# Substitutions in a minibinder against a gluconate 2-dehydrogenase subunit 3-like protein

The target is a gluconate 2-dehydrogenase subunit 3-like protein from Actinomycetota, or possibly one domain of it.

Target sequence: MTTSDPNVTLTDHERDICGARADVLIPNAAGMPAATQMDVHTVWIERALGARPDLAGRFRASLAEAVDEPPAEAIETLHKNSPELFDAFSLLVAGAYLMNPEVRALIGYPGQENRPVANDEVDTYIHLLEPVVERGPVYRPTV

The binder is an 89-residue minibinder with this starting sequence: SEEEEDEEKLEKQAVKNAKPNAKFLKELLKDEFGDEEPSEEDLEEGAKIFAKIVMHFLKADSKKLRKTGRALAKDFGIEIPEKYLKDDD

The two are predicted to dock like this:
């Protein structure tokens, strides 16, 4: 029947580790928000775990390894020494990121890789689209 | 362009792998379909979206995003062009 059981609920400590490491994999870069900015470690990671309960054990094991290392080094250590744990971690983090509808909206536009990014995206679109971080209700065209 | 050809190749492979990845795609689309079983066409559309996301990561200036894209592709069963397999730049 339904198994919407919360069998994989991360502790606060696990969420902190998850978020810090997720931001290494998916930083705020290349026009994309960081994993923690999209609530990966708080909201979406549990939905991803529900989709892949077969990976939950490896995911949690990944959070228990290399805990004394800074996040970037921990990710490298996982990739090198425990690739199956790294694969589970990276897949679930990326999957959780993609489950956020805001992320899909940022990525799902046809031709986005070929729009004139290098030419004048900075000059034109930034002026019109003002980043969401821009405070307040200045102009919010539905562009 | 060469990148558009690469994206189309990933989309075709993702569509071929939609059924084996139906659980993942169902969760990816969950806000849109709830608990209803997605049709084959829904799964194929989800797979195309997934491929676009993979391609976006593979083309990113960030080495870490490129590694993430390769991990996504590997788990989904998508083979990616060799030019996206290099991280040493």
């Amino acid at each position: 029947m339904t198994t919407s059981d919360p069998n994989v609920t991360l502790t606060d400590h696990e969420r902190d580790i998850c978020g810090a490491r997720a931001d290494v994999l998916i930083p705020n870069a290349a026009g994309m928000p960081a994993a923690t900015q999209m609530d990966v470690h708080t909201v979406w990671i549990e939905r991803a775990l529900g989709a892949r309960p077969d990976l939950a054990g490896r995911f949690r094991a990944s959070l228990a390894e290399a805990v004394d290392e800074p996040p970037a080094e921990a990710i490298e250590t996982l990739h090198k020494n425990s690739p199956e744990l790294f694969d589970a971690f990276s897949l679930l983090v990326a999957g959780a990121y993609l489950m956020n509808p805001e992320v899909r909206a940022l990525i799902g536009y046809p031709g986005q890789e070929n729009r004139p990014v290098a030419n004048d995206e900075v000059d034109t679109y930034i002026h019109l689209l003002e980043p969401v971080v821009e405070r307040g209700p200045v102009y919010r065209p539905t562009v | 362009s060469e990148e558009e050809e690469d994206e189309e190749k990933l989309e075709k492979q993702a569509v071929k792998n939609a059924k084996p990845n139906a659980k993942f795609l169902k969760e990816l689309l969950k806000d849109e379909f709830g608990d209803e079983e997605p049709s084959e066409e829904d799964l194929e559309e989800g797979a195309k979206i997934f491929a676009k996301i993979v391609m976006h990561f593979l083309k990113a200036d960030s080495k870490k995003l490129r590694k993430t894209g390769r991990a996504l592709a590997k788990d989904f069963g998508i083979e990616i062009p060799e030019k996206y397999l290099k991280d040493d730049d």

The site on the target is mostly helical. It includes a nonpolar surface formed by Leu91, Ala94, Tyr97, Leu98, Met99 and Ile107, the basic residues Arg47, Arg52 and Arg104, and a stretch from Val24 to Pro27 where a helix gives way to a loop. The binder meets it with helices 2, 3 and 4.

All structures and binding outcomes here are predictions from a model, and none is an experimental measurement. Each variant makes one substitution in the binder and is compared with the baseline, the best design up to that point.

1. Leu28→Met, in helix 2, leaves predicted binding about the same. Leucine rests against the target's Leu98 and Arg104, and its backbone hydrogen-bonds to that arginine. Methionine loses the packing but keeps the hydrogen bond, which suggests that the bond may be the more important feature. The starting design remains the baseline.

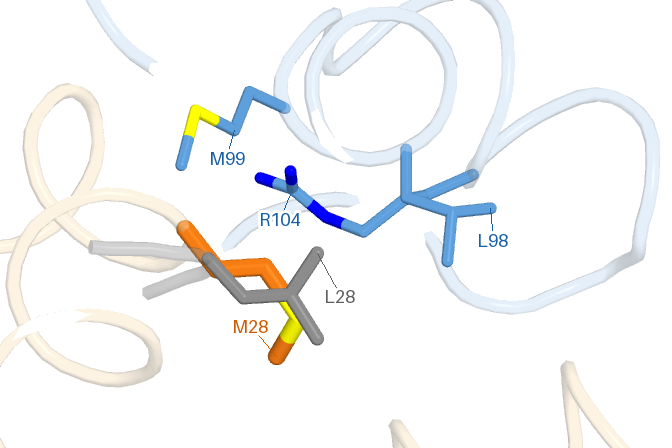
Leu28→Met, with the old side chain in gray, the new one in orange, and target residues Leu98, Met99 and Arg104 in blue. Dashes in these pictures mark polar contacts in a single prediction; the text counts only contacts that most of the models share.

2. Ile53→Gly, in helix 3, is predicted to improve binding greatly. Isoleucine packs against the target's Leu98 and Ile107, whereas glycine hardly reaches them. The binder shifts, bringing its Ile49 against target Arg104 and its Lys67 into a hydrogen bond with target His79, while its Leu28 and Leu72 lose their packing on Leu98. Removing the branched side chain may let the helices settle into a better overall fit. This variant becomes the baseline.

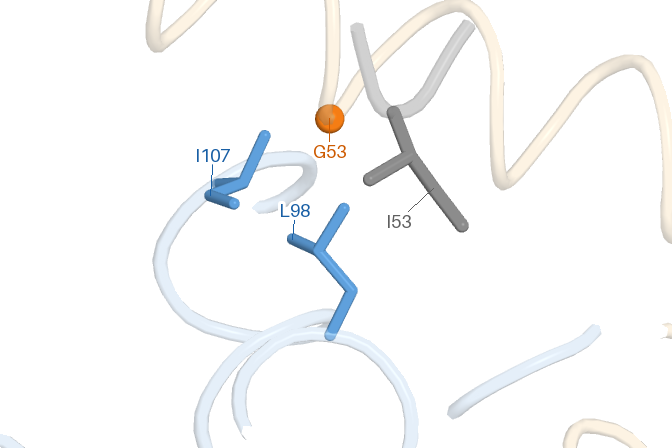
Ile53→Gly beside target residues Leu98 and Ile107.

3. His56→Phe, in helix 3, has an essentially neutral predicted effect. Both rings lie against the target's Met32 and Ile107, so this spot appears to accept a polar or a nonpolar ring about equally. Histidine is retained.

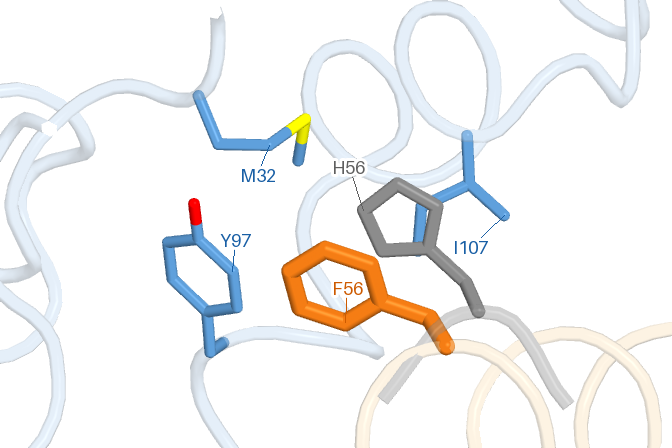
His56→Phe with the target's Met32, Tyr97 and Ile107.

4. Lys23→His, in helix 2, gives a poorer predicted binder. Histidine preserves lysine's contact with target Ala51 and adds hydrogen bonds to the target backbone at Gly50 and Ala51, but the binder's Glu27 comes away from target Met99. The new bonds may not repay this disturbance one helical turn away, and the baseline keeps lysine.

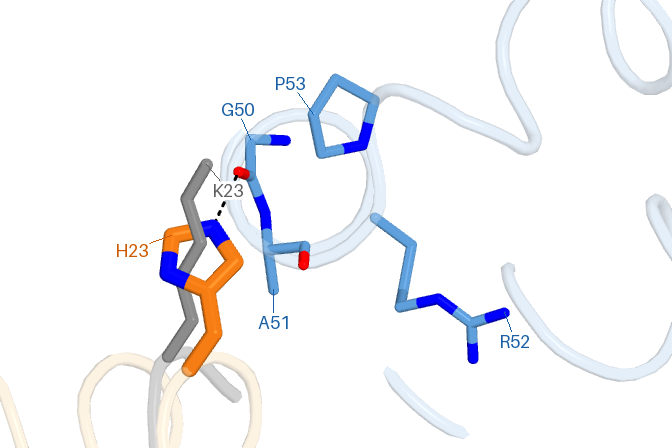
Lys23→His near target residues Gly50, Ala51, Arg52 and Pro53.

5. With Leu65→Ala, in helix 4, the modelled interface deteriorates. Leucine sits against the target's Leu25, which alanine only grazes. The binder's Lys64 gains contact with Leu25, but apparently cannot make up for a methyl group that offers little nonpolar surface and no polar interaction. The substitution is dropped.

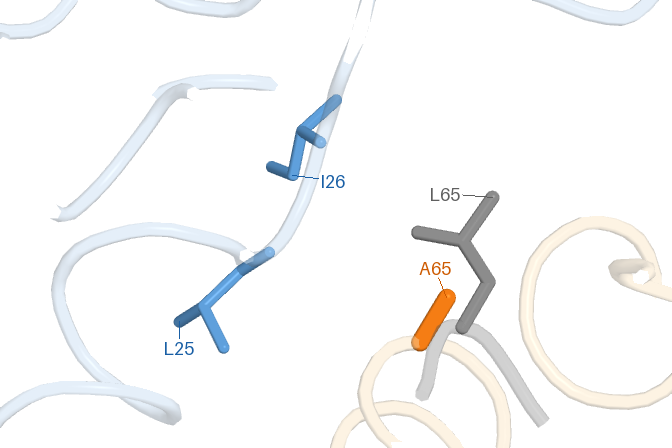
Leu65→Ala next to the target's Leu25 and Ile26.

6. Glu27→Arg, in helix 2, is predicted to impair binding. Glutamate lies against the target's Ala51 and Met99. Arginine keeps Ala51, forms a salt bridge with target Asp5, and both touches target Gly50 and hydrogen-bonds to its backbone, but it loses Met99. That loss, or a positive charge near the target's Arg47, may outweigh the additions. Glutamate stays.

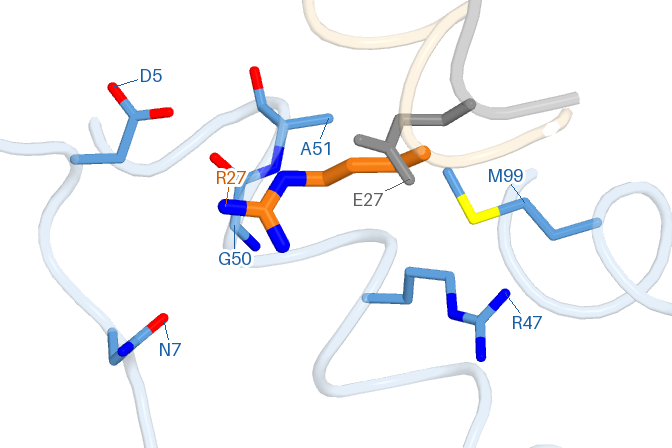
Glu27→Arg among target residues Asp5, Arg47, Gly50, Ala51 and Met99.

7. For Asp75→Glu, in helix 4, the predicted effect is negative. Either acid forms a salt bridge with target Arg52 and contacts target Leu91, so the contacts do not explain the difference. The shorter aspartate is kept.

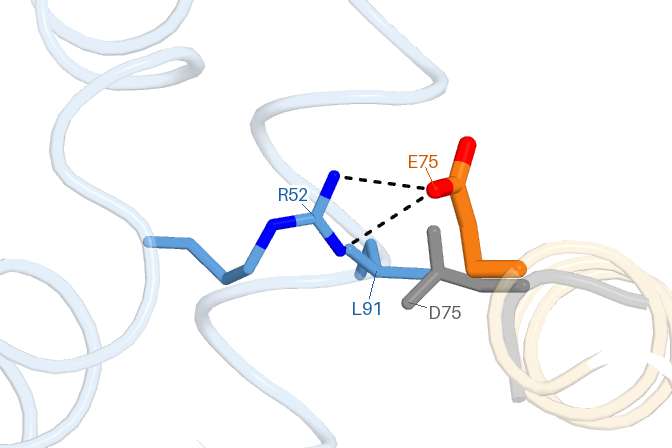
Asp75→Glu with target residues Arg52 and Leu91.

8. Glu27→Ile makes a poorer predicted binder and is set aside. Isoleucine touches the target's Ala51 and Met99 as glutamate does, but the binder's Lys23 loses its contact with Ala51. Nonpolar packing alone seems insufficient here, perhaps because an acid better complements the nearby target Arg47 or because branching disturbs the neighbouring lysine.

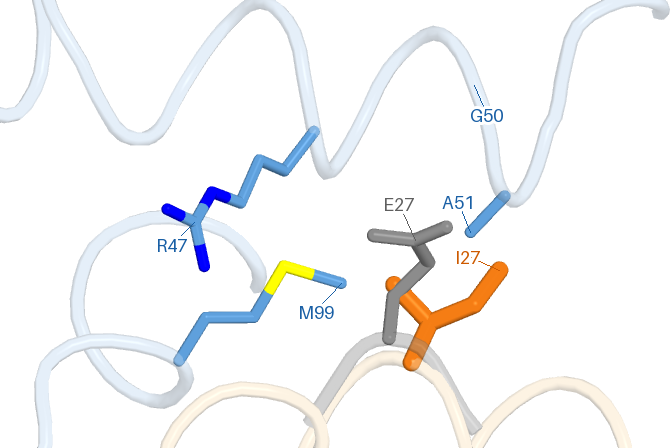
Glu27→Ile alongside the target's Arg47, Gly50, Ala51 and Met99.

9. Glu32→Pro, in helix 2, is predicted to impair binding. Glutamate forms a salt bridge with target Arg104, while proline makes no lasting contact with the target. The lost charge pair is a likely cause, and proline may also strain the helix. A new contact between binder Lys64 and target Leu25 does not compensate, so the baseline stands.

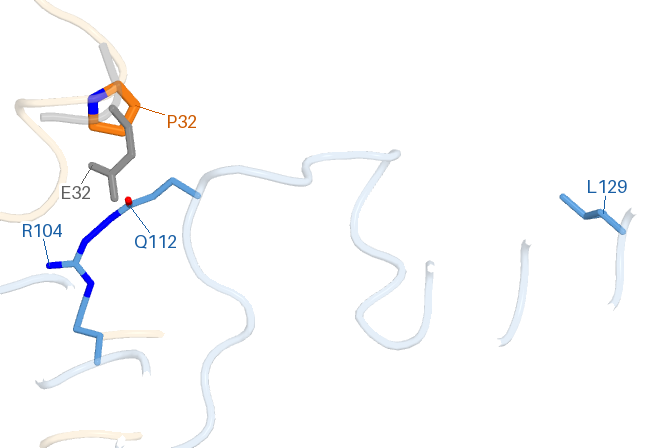
Glu32→Pro with target residues Arg104, Gln112 and Leu129.

10. After Glu45→Lys, in helix 3, the modelled interface is neither better nor worse. Neither residue engages the target consistently, which probably explains why the charge can be reversed with so little effect. The substitution is not carried forward.

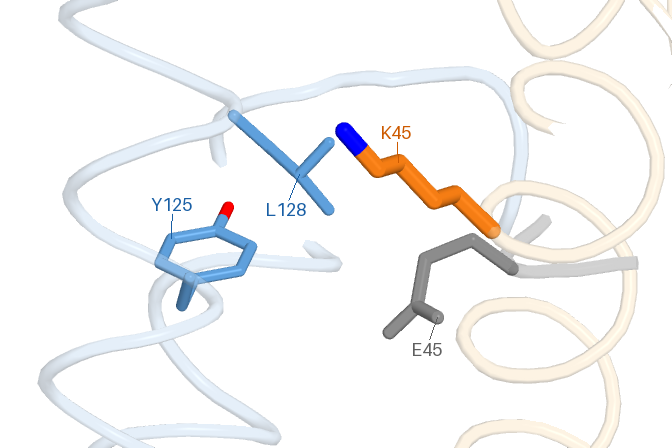
Glu45→Lys shown with the target's Tyr125 and Leu128.

11. Leu65→Trp has a negative predicted effect. Tryptophan exchanges leucine's contact with target Leu25 for contacts with the target's Ile26, Pro27, Met32 and Tyr97. In addition, binder Leu28 meets target Leu98, and binder Lys64 meets target Val24 and Leu25. These gains do not account for the outcome, although the bulky ring may fit this corner less well than a smaller residue that engages Leu25 directly. The baseline is unchanged.

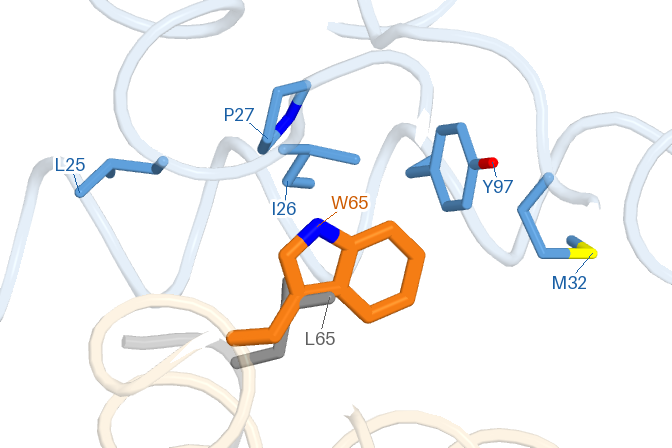
Leu65→Trp among target residues Leu25, Ile26, Pro27, Met32 and Tyr97.

12. With Leu28→Ile, the modelled interface deteriorates. In this baseline, leucine contacts the target's Met99 and Arg104 and hydrogen-bonds to the latter through its backbone. Isoleucine retains only the packing against Arg104. Branching close to the main chain may spoil the geometry of the hydrogen bond, which the tolerated methionine preserves. Leucine is retained.

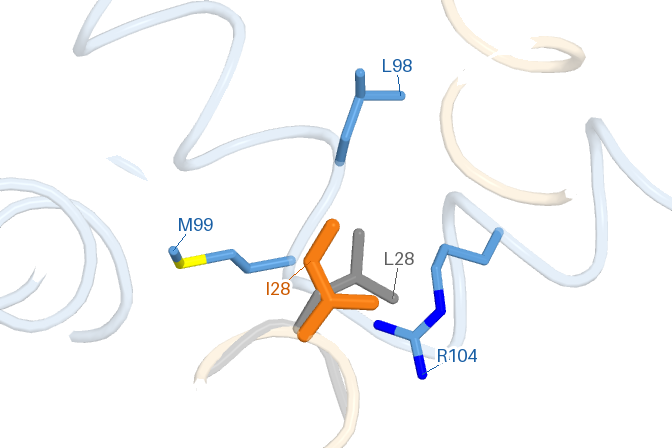
Leu28→Ile beside the target's Leu98, Met99 and Arg104.

13. The Glu27→Pro variant is a poorer predicted binder and is not kept. Proline holds on to target Met99 but loses target Ala51, as does the binder's Lys23. Binder Leu28 trades its packing on target Arg104 for Leu98, and binder Glu32 loses its salt bridge to Arg104. Proline lacks the amide hydrogen that a regular helix uses, so a distortion of helix 2 could explain how far these changes spread.

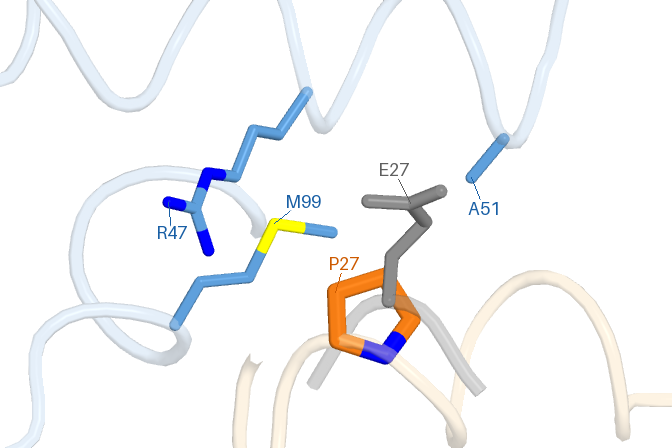
Glu27→Pro near target residues Arg47, Ala51 and Met99.

14. Leu65→Thr is predicted to improve binding. Threonine replaces leucine's packing against target Leu25 with a hydrogen bond to that residue's backbone. Nearby, binder Lys64 gains contact with target Val24, and binder Lys67 with target Phe86. Backbone groups at the end of a helix often lack partners, and a small hydroxyl-bearing side chain may supply one here in a way that alanine and tryptophan do not. Thr65 joins Gly53 in the baseline.

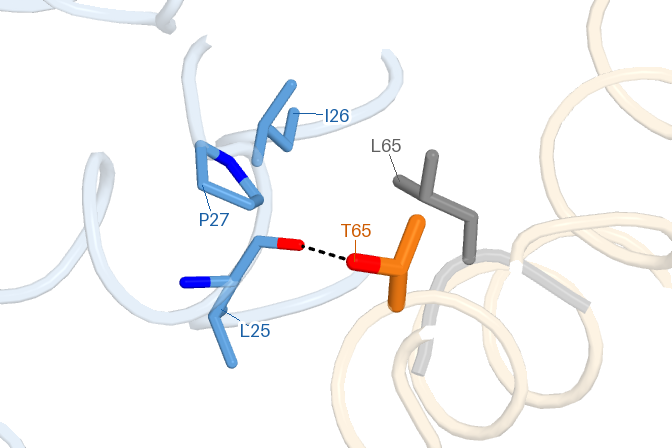
Leu65→Thr next to the target's Leu25, Ile26 and Pro27.

15. For Leu72→Arg, in helix 4, the predicted effect is strongly negative. Leucine nestles against the target's Leu91 and Ala94. With arginine the binder cannot be placed reliably, so no new contacts can be described. A long, charged side chain is probably costly to bury on this nonpolar patch, and leucine stays.

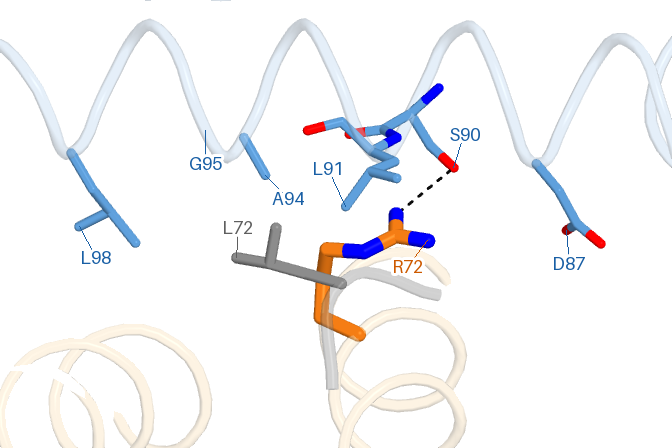
Leu72→Arg with target residues Asp87, Ser90, Leu91, Ala94, Gly95 and Leu98.

16. Phe50→Val, in helix 3, yields a better predicted binder. Phenylalanine packs against target Leu98, whereas valine only brushes it. Binder Glu27 gains packing on target Arg47 as binder Lys30 loses it, and binder Leu72 comes away from target Leu91. As at position 53, less bulk facing Leu98 may help the rest of the interface settle, although the contacts alone do not establish this. Val50 is carried into the baseline.

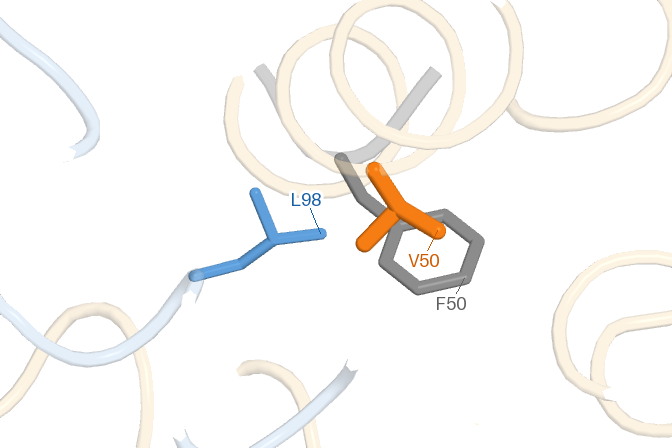
Phe50→Val beside the target's Leu98.

17. Leu28→Lys is predicted to impair binding severely. Leucine now contacts the target's Leu98, Met99 and Arg104 and makes its backbone hydrogen bond to Arg104, whereas lysine keeps only Met99. The binder moves, and although its His56 gains target Ile107, its Glu27 loses both the salt bridge to target Arg47 and its packing on Arg47 and Met99. A positive charge between nonpolar residues and an arginine plausibly displaces helix 2. The substitution is discarded.

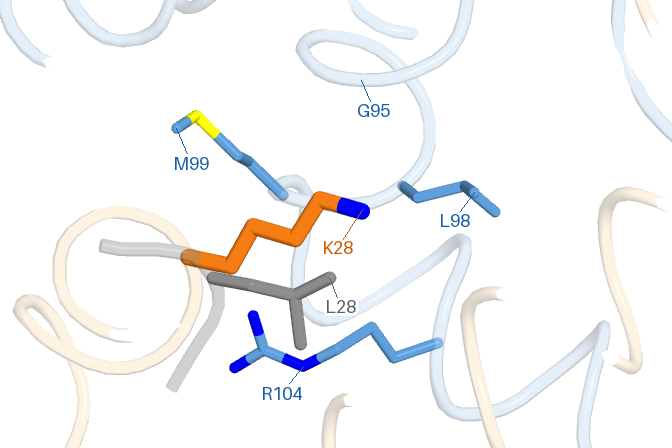
Leu28→Lys with target residues Leu98, Met99 and Arg104.

18. Lys52→Phe, in helix 3, makes little difference to predicted binding. Lysine scarcely reaches target Ile107, while phenylalanine lies across the target's Ile107, Gly108, Tyr109 and Pro110. Target Tyr109 also gains a hydrogen bond with binder Glu45 and packing from binder Lys48, and binder His56 meets Ile107. The wider contact brings no evident benefit, perhaps because it lies at the rim of the site, and lysine is kept.

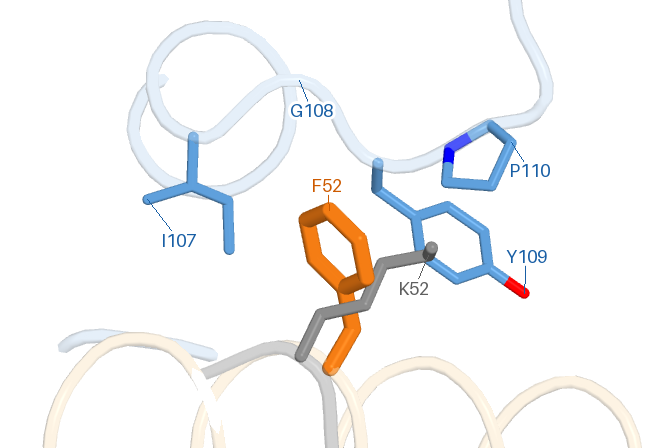
Lys52→Phe alongside the target's Ile107, Gly108, Tyr109 and Pro110.

19. With Glu45→His, the modelled interface is about as good as before. Histidine, like glutamate and lysine at this position, has no persistent partner on the target, which fits the similar outcomes for all three. The baseline keeps glutamate.

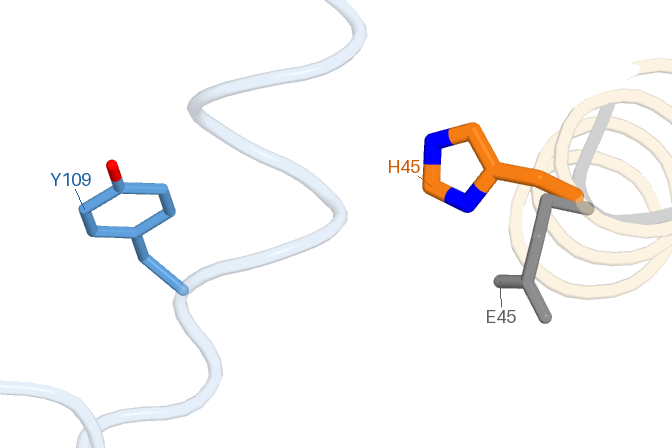
Glu45→His shown with target residue Tyr109.

The best design overall is variant 16, which combines Ile53→Gly, Leu65→Thr and Phe50→Val. It is a far better predicted binder than the starting design, and its interface is modelled with confidence.

Final sequence: SEEEEDEEKLEKQAVKNAKPNAKFLKELLKDEFGDEEPSEEDLEEGAKIVAKGVMHFLKADSKKTRKTGRALAKDFGIEIPEKYLKDDD

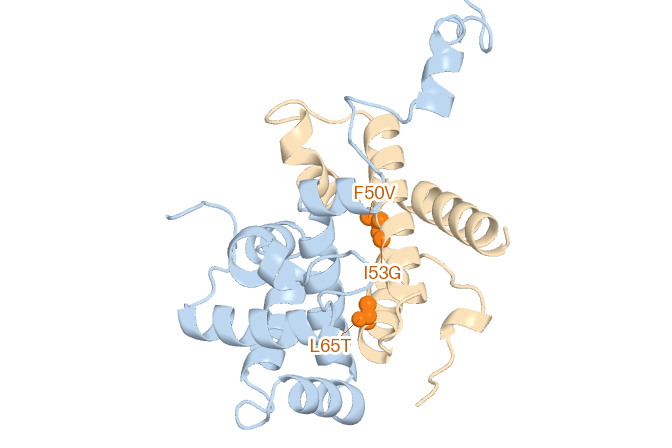
The whole final complex, with the target in pale blue, the binder in pale orange, and the side chains that differ from the start as orange spheres.

Against this target, the predictions favor acidic side chains facing the arginines, with nonpolar packing between them. The binder's Glu27 and Asp31 pair with target Arg47, its Glu32 with Arg104, and its Asp75 with Arg52, where aspartate is preferred to glutamate. Binder Leu28 covers target Leu98 and Met99 while its backbone bonds to Arg104, and methionine is tolerated there in the starting design. Binder Leu72 rests on target Ala94. The binder's Phe24 and Phe57 add aromatic packing, though no variant tests them, and either histidine or phenylalanine serves at position 56.

The predictions also favor small residues where helix 3 faces target Leu98, namely valine at 50 and glycine at 53, and a compact hydrogen-bonding threonine at 65 to meet the backbone of target Leu25. Binder positions 45 and 52 are indifferent to the substitutions tried. The features most strongly disfavored are positive charges at binder positions 28 and 72. Also disfavored are proline at 27 or 32, arginine or isoleucine at 27, isoleucine at 28, histidine at 23, and alanine or tryptophan at 65. Added contacts alone are a poor guide to predicted binding at this site, where every retained substitution makes a side chain smaller.